# A nanobody against a fungal dienelactone hydrolase domain protein

The target was a dienelactone hydrolase domain-containing protein from *Pseudogymnoascus destructans*, the fungus behind white-nose syndrome in bats.

Target sequence, possibly one domain of the protein: MQRYDYVVRNLKGEGLLDSGYLAHPSFITTDEFLAITKPVSIAASEIDSIFTQKNRYDAEKILIDLKIPFQINVYGGVDHGFALRADMSVQKNLYAMEDAFKQAVTWFENWL

Starting nanobody: EVQLVESGGGLVQAGGSLRLSCVASGITEPPEYLAWYRQPPGNERDWVATIYRRVTFYADSVKGRFTVSRDNAKNTLYLQMNSLEPEDTATYYCWDSDNRIWGQGTLVTVSS

This is the structural model for those sequences.
């Protein structure tokens, strides 16, 4: 599978850990985070009932303890699914989607 | 002053193809993030495809049918649209995120 196919799949929030990039993750458990062995980048929305603030804090702690390279971006004021399903006439949504694409490409070019 | 001019729109029957062009003028360096959006009649502007550096992203509704590409020597962004459907009827806009400039749009009408 090509690196950039992973970017598209993870931008949909499918919760697969077969790549080093996650956008507004869905259905990711603590055990799945503990299993990460590659550098990982996460693009998260502030307003997210699926990947909550508590989930983000737990993920950060796990990644710190695993001592793997990681990045976590949190986009304020946007909802779960911002990268694919948000109203792009609203600047915060447009910014978050574009930055999430850039984050993914830059991460793959430098780490994976 | 940066300007984007779309062309290539028109009337086409379902199943047909069109190639849209977006020519940029007044740029000082090639933009890294270029995208196509479309606005169906009476609806909001929807994201279609993005090219960031060399990586392309597509909305689910167009994946496999549309191809975004660019020619930096000509300062031109392209959208090849194949297997067109009536639901693809819209005004198509190019977007240069680096310069924050929209084109004026080109109308595509797909008849059944």
């Amino acid at each position: 599978m090509q690196r950039y196919d992973y970017v598209v799949r993870n931008l949909k929030g499918e919760g697969l850990l077969d790549s080093g990039y996650l956008a507004h993750p869905s259905f990711i458990t603590t055990d799945e985070f503990l299993a990460i062995t590659k550098p990982v980048s996460i693009a998260a929305s502030e307003i997210d009932s699926i990947f909550t603030q508590k989930n983000r804090y737990d993920a950060e702690k796990i990644l710190i303890d695993l001592k793997i390279p990681f990045q976590i971006n949190v986009y304020g004021g946007v909802d779960h699914g911002f990268a694919l399903r948000a109203d792009m006439s609203v600047q915060k949504n447009l910014y978050a989607m574009e930055d999430a694409f850039k984050q993914a490409v830059t991460w793959f070019e430098n780490w994976l | 002053e940066v300007q984007l001019v779309e062309s290539g729109g028109g009337l086409v029957q379902a199943g047909g193809s069109l190639r849209l062009s977006c020519v940029a003028s007044g740029i000082t360096e090639p933009p890294e993030y270029l995208a196509w959006y479309r606005q169906p009649p009476g609806n909001e502007r929807d994201w279609v495809a993005t090219i960031y550096r060399r990586v392309t992203f597509y909305a689910d509704s167009v994946k496999g049918r549309f191809t975004v590409s660019r020619d930096n020597a000509k300062n031109t962004l392209y959208l090849q649209m194949n297997s067109l459907e009536p639901e693809d009827t819209a005004t198509y806009y190019c977007w240069d995120s680096d310069n924050r400039i929209w084109g004026q749009g080109t109308l595509v009408t797909v008849s059944s």

The site was mostly helical, taking in the target's Tyr4, Val7, Val8 and Lys12 and a stretch from Leu94 to Glu109, along with a loop from Leu84 to Ser89. Numbering is sequential along each chain and follows no antibody scheme. All structures and binding outcomes here were computed, and none was checked by experiment. Each mutant was made from the running best and compared with it.

## CDR2 and the target's Val105 and Glu109

The first mutant combined R53W in CDR2 with R100Y in CDR3. The binder's Arg53 had formed a salt bridge with target Glu109, while its Arg100 only grazed target Gln91. Predicted binding was reduced, and the starting design stayed. The nanobody docked differently, with Trp53 against target Met88 and Tyr100 hydrogen-bonded to target Arg9 and Glu14. Losing the salt bridge may have unsettled the original pose, though neither swap was tested alone.

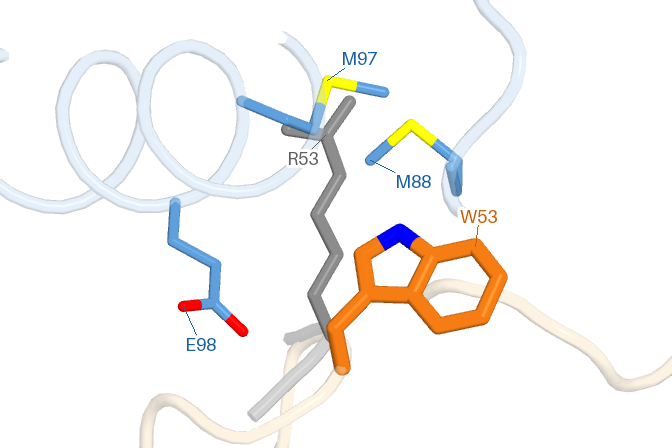
R53W near target Met88, Met97 and Glu98, with the old binder laid onto the new pose, the old side chain gray, the new one orange and target residues blue. Throughout, dashed lines are the polar contacts of just the one model drawn; some don't hold up in repeat predictions, and the text doesn't count them.

Y52F removed the hydroxyl from a CDR2 ring that rested on target Lys102 and Val105. The calculation favored it, and it became the running best. Phe52 kept both partners, while the binder's Phe57 gained target Tyr4 and its Thr50 eased away from target Phe101. Valine and the stem of lysine are nonpolar, so the hydroxyl may have been costly to bury there.

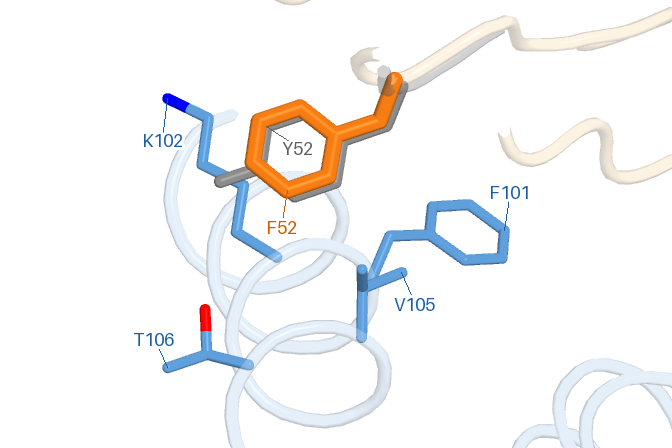
Y52F beside target Phe101, Lys102, Val105 and Thr106.

## The surface around the target's Glu98 and Lys102

Y33H changed the CDR1 tyrosine that lay across target Glu98, Phe101 and Lys102. Computed binding went down sharply. The model could not place this nanobody reliably, perhaps because a smaller, more polar ring covered the patch less well.

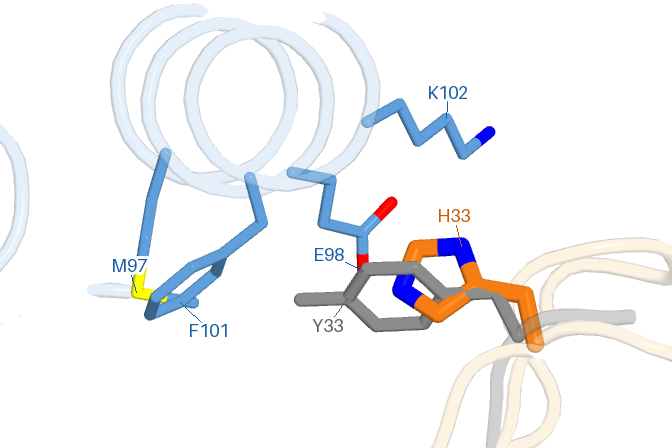
Y33H laid onto the earlier pose, near target Met97, Glu98, Phe101 and Lys102.

Another mutant joined Y33D with Y58P and S97A. Besides Tyr33, it replaced the binder's Tyr58, which brushed target Val8, and its Ser97 in CDR3, which hydrogen-bonded to target Glu98. It was far less likely to bind, by the model, and no dependable pose emerged. An acid near Glu98, a proline straining the backbone and a missing hydrogen bond were all possible causes.

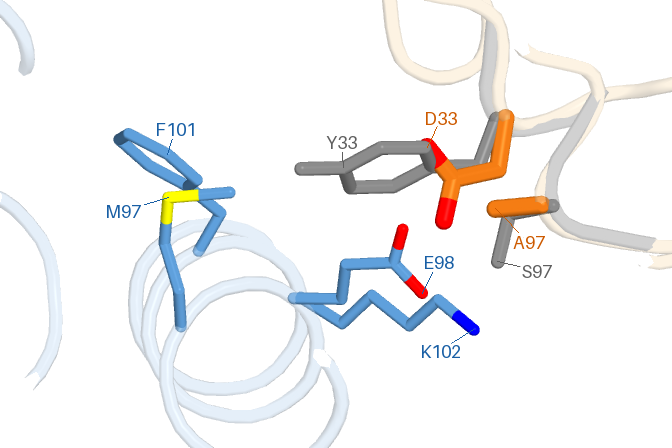
Y33D and S97A laid onto the earlier pose, near target Met97, Glu98, Phe101 and Lys102.

Y58L with S97D altered the same light touch on target Val8 and the same hydrogen bond to target Glu98. The pair was strongly disfavored by the calculation, and its docking was uncertain. Asp97 would plausibly repel Glu98, although Leu58 could also have contributed.

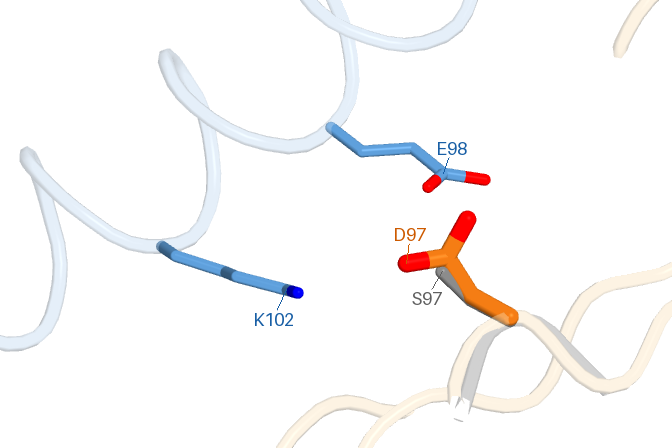
S97D laid onto the earlier pose, beside target Glu98 and Lys102.

F52W enlarged the ring that sat against target Lys102 and Val105. It was inferior by the score, so Phe52 stayed. Trp52 met the same residues, leaving the drop unexplained by contacts; its bulk may simply have fitted less comfortably.

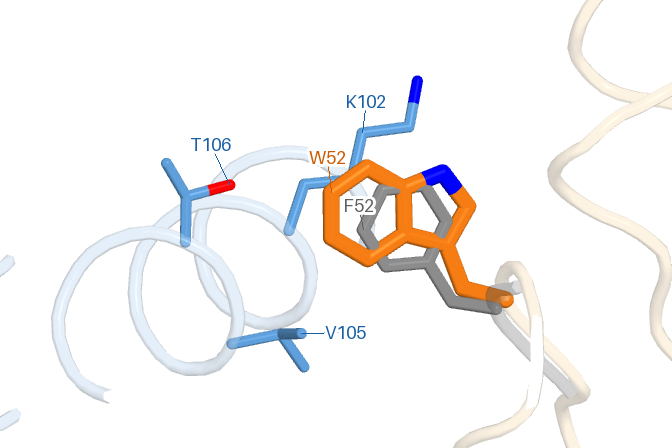
F52W beside target Lys102, Val105 and Thr106.

Y33I put a branched aliphatic side chain in place of the ring over target Glu98, Phe101 and Lys102. Predicted binding was greatly reduced, with no trustworthy pose. Hydrophobicity alone seemed insufficient here, suggesting that a flat shape mattered.

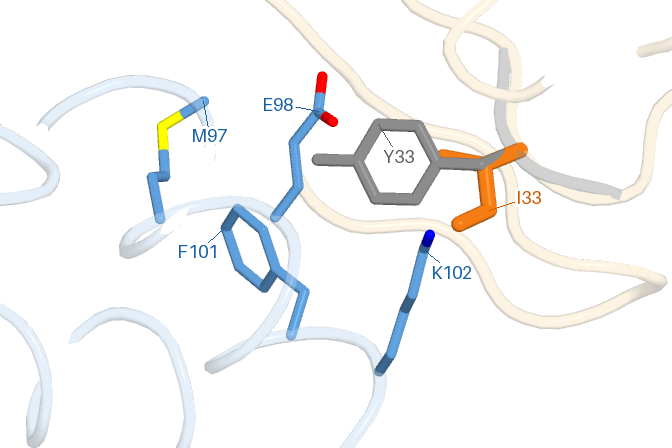
Y33I laid onto the earlier pose, near target Met97, Glu98, Phe101 and Lys102.

Y33F, at that same ring, came paired with W95H in CDR3, where the tryptophan had leaned on target Leu94 and hydrogen-bonded to target Glu98. Computed binding went up, and both swaps were carried forward. Phe33 and His95 preserved their predecessors' contacts. In the framework, Tyr37 now reached target Leu94 and hydrogen-bonded to target Glu98, and Glu44 settled against target Asp87. The smaller histidine may have let the framework approach, but the credit could not be divided between the swaps.

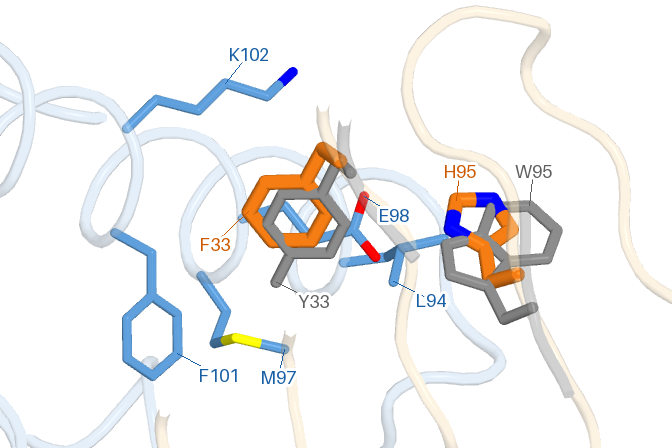
Y33F and W95H beside target Leu94, Met97, Glu98, Phe101 and Lys102.

D98E lengthened the binder's own Asp98, a CDR3 residue that just skimmed target Lys102. Predicted binding was essentially unchanged, and the aspartate stayed. The glutamate found no lasting partner, so little seemed to be gained or lost.

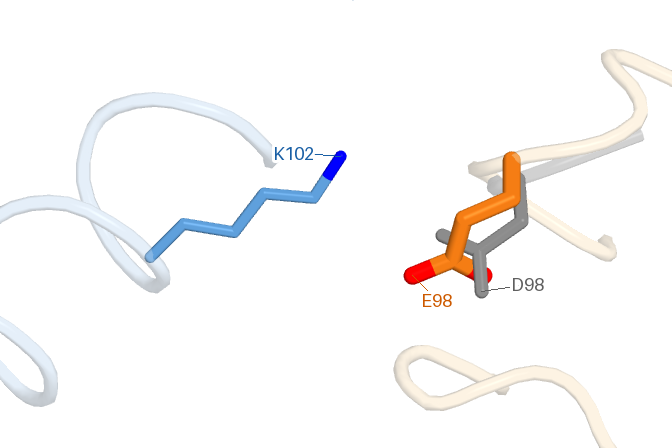
D98E near target Lys102.

F52L with H95R replaced the ring on target Lys102 and Val105, and the histidine that met target Leu94 and Glu98. The mutant was about level by the score and was not kept. Leu52 added target Phe101 to its partners. Arg95 formed a salt bridge with target Glu98 but gave up Leu94, and the binder's Ser97 lost a hydrogen bond to target Lys102. Gains and losses may have cancelled.

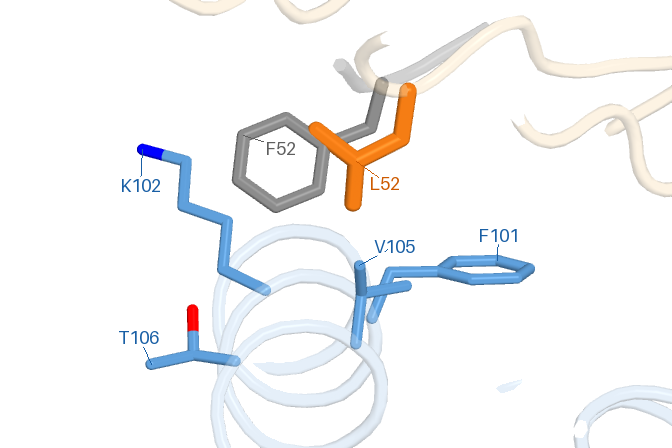
F52L beside target Phe101, Lys102, Val105 and Thr106.

## CDR2 and CDR3 around the target's Phe101

T50L, V55A and S97G came together. In the running best, Thr50 hardly reached target Phe101, Val55 rested on target Tyr4, and Ser97 hydrogen-bonded to target Glu98 and Lys102. Predicted binding was improved, and this mutant became the running best. Leu50 sat against Phe101, and Ala55 retained Tyr4. Gly97 gave up the hydrogen bonds, but the binder's Asp98 gained a salt bridge with target Lys102. Better nonpolar filling and a more accommodating CDR3 were plausible reasons, though no swap was isolated.

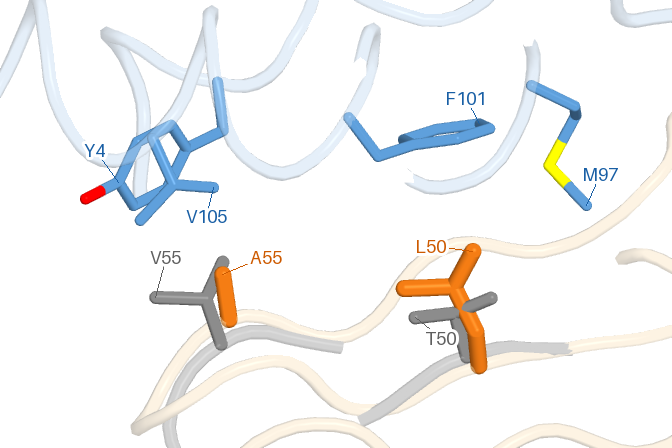
V55A and T50L beside target Tyr4, Met97, Phe101 and Val105.

G97L added a side chain where the glycine made only faint contact with target Glu98 and Lys102. Computed binding went down steeply. Leu97 pressed against both and made a backbone hydrogen bond to Lys102. However, the binder's Phe33 traded target Glu98 for Val105, and its Phe52 traded target Lys102 for Tyr4. The leucine probably acted as a wedge, making contacts of its own while displacing its neighbors.

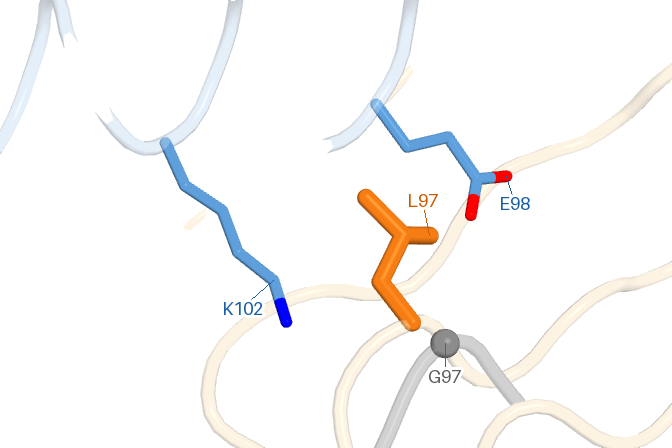
G97L beside target Glu98 and Lys102.

## The patch at the target's Tyr4, Val7 and Val8, and its neighbors

R53Y, A55L and F57Y all lay in CDR2. Arg53 had paired with target Glu109, Ala55 had touched target Tyr4, and Phe57 had nestled among target Tyr4, Val7, Val8, Phe101 and Val105. The calculation disfavored the mutant. It bound in a different modeled pose, with Tyr53 over by target Met88 and Leu94, Leu55 on target Glu98, Phe101 and Lys102, and Tyr57 away from Val7 and Val8. As in the first mutant, losing Arg53 accompanied a new pose, hinting that its salt bridge helped set the orientation.

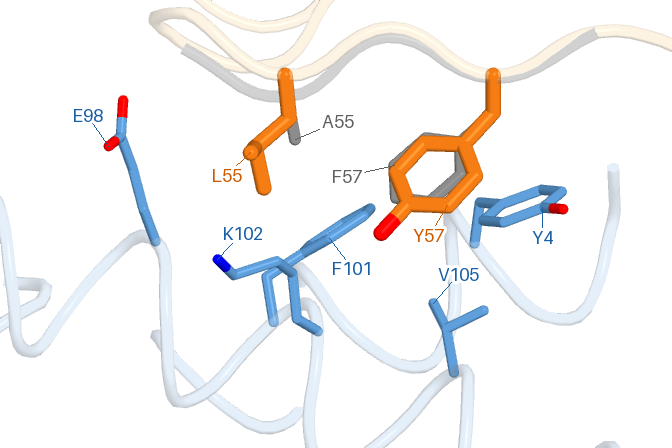
F57Y and A55L near target Tyr4, Glu98, Phe101, Lys102 and Val105, with the old binder laid onto the new pose.

The next mutant carried F33W, F57Y and Y58I. Phe33 by then lay on target Glu98 and Lys102, Phe57 filled its hydrophobic patch, and Tyr58 grazed target Val8. The result was far inferior by the score. Trp33 reached target Phe101 and hydrogen-bonded to target Glu98, and Ile58 still grazed Val8. But Tyr57 lost target Val105, and the binder's Asp98 lost its salt bridge. The larger rings may have pushed the surfaces out of register.

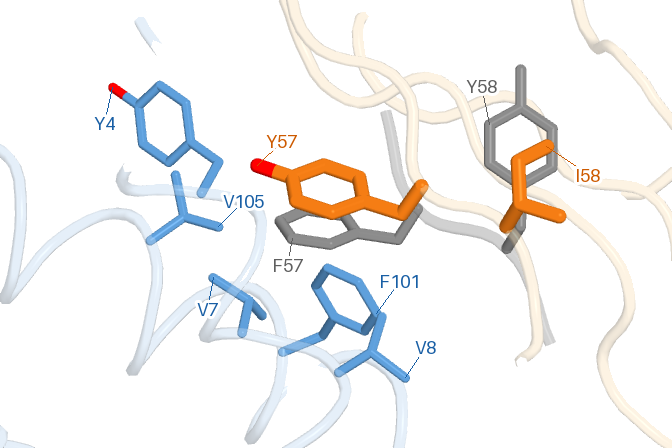
F57Y and Y58I beside target Tyr4, Val7, Val8, Phe101 and Val105.

Y58G with G97L changed two lightly engaged residues, one near target Val8 and the other near target Glu98 and Lys102. This mutant was much less likely to bind, by the model. The pose shifted, with Leu97 against Lys102 and Gly58 just reaching target Tyr4. The binder's Phe33 left target Glu98, and its Tyr37 left target Met88 and Leu94. Since G97L alone had caused a large drop, it could account for this one.

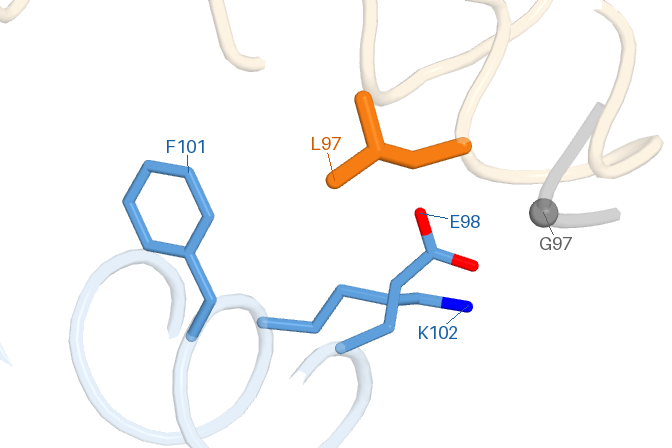
G97L beside target Glu98, Phe101 and Lys102.

F57Y by itself added a hydroxyl to the ring among target Tyr4, Val7, Val8, Phe101 and Val105. Predicted binding was reduced, so Phe57 stayed. Tyr57 lost Tyr4 and Val105, suggesting that this nonpolar patch accommodated a hydroxyl poorly. The swap may therefore have contributed to both earlier losses that included it.

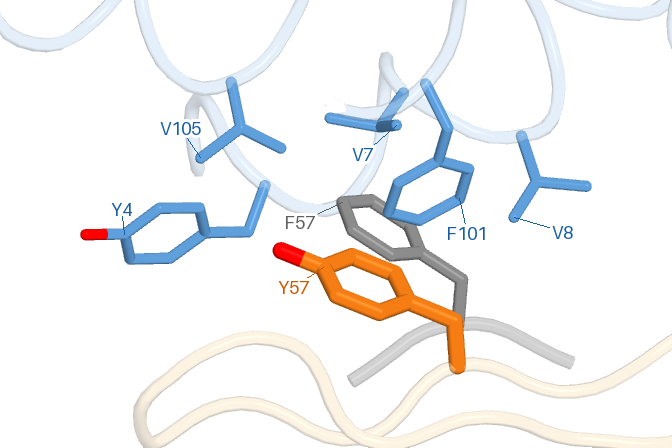
F57Y beside target Tyr4, Val7, Val8, Phe101 and Val105.

F33H, R53K and A55L replaced the ring on target Glu98 and Lys102, the arginine paired with target Glu109, and the alanine on target Tyr4. Computed binding went down. Lys53 maintained the salt bridge, and Leu55 spread onto target Met1 and Val105, but the binder's Phe57 lost Tyr4 and His33 lost Lys102. Histidine again seemed a poor cover for its patch, and the leucine may have crowded Phe57.

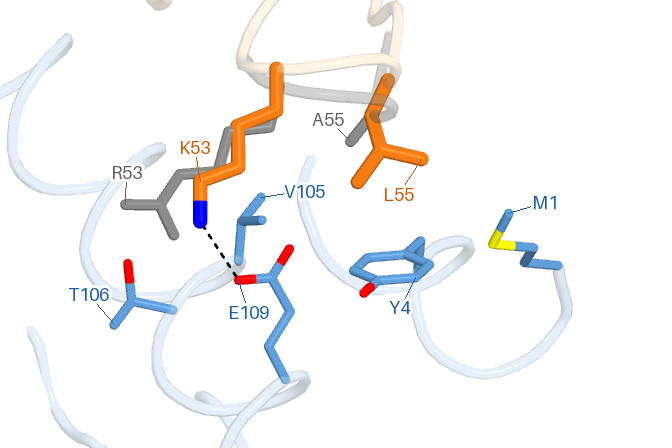
A55L and R53K beside target Met1, Tyr4, Val105, Thr106 and Glu109.

L50E with Y58R introduced charges where Leu50 lay against target Phe101 and Tyr58 brushed target Val8. The calculation strongly disfavored the pair and gave no reliable pose. Burying a carboxylate against Phe101 was a likely cost, though Arg58 could not be cleared.

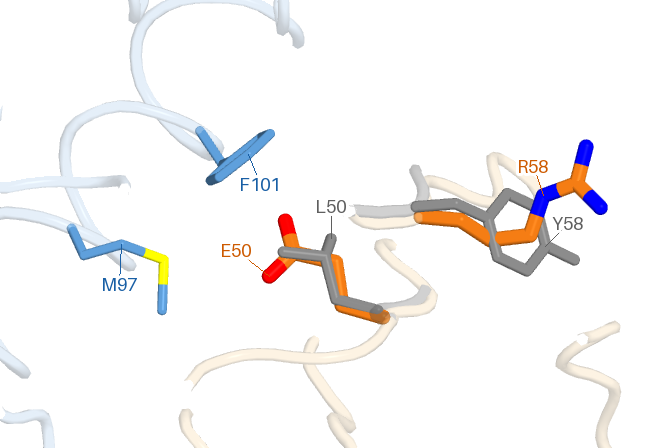
L50E and Y58R laid onto the earlier pose, near target Met97 and Phe101.

## The whole interface

The best design overall carried Y33F, T50L, Y52F, V55A, W95H and S97G. It was far superior to the start by the score, and its interface was predicted with confidence.

Final nanobody: EVQLVESGGGLVQAGGSLRLSCVASGITEPPEFLAWYRQPPGNERDWVALIFRRATFYADSVKGRFTVSRDNAKNTLYLQMNSLEPEDTATYYCHDGDNRIWGQGTLVTVSS

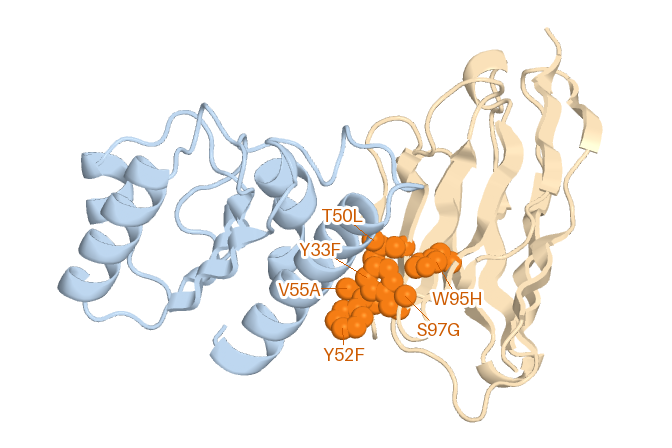
The final complex, with the target pale blue, the binder pale orange and side chains that differ from the start as orange spheres.

The predictions favored a nonpolar core around target Phe101 and Val105, extending to Tyr4, Val7 and Val8, and covered by the binder's Trp47, Leu50, Phe52 and Phe57. Phenylalanine beat tyrosine at binder positions 52 and 57. Position 33, over target Glu98 and Lys102, did best with phenylalanine or tyrosine. The best design also had small residues at 55 and 97, and hydrogen bonds from its Tyr37 and His95 to target Glu98.

Around that core, the favored design paired its Arg53 with target Glu109, its Asp60 with target Lys12 and its Asp98 with target Lys102. Its framework Tyr37 and Arg45, never varied, lay against the target loop at Met88.

The calculations argued against histidine or isoleucine at binder position 33, tryptophan at 52, a hydroxyl at 57 and bulk at 97. Evidence from combined swaps also cautioned, less firmly, against acids at 33, 50 or 97, aromatics at 53, and replacing Tyr58, whose light contact did not explain why every mutant lacking it fared so badly. Overall, the model favored side chains that fitted without displacing their neighbors.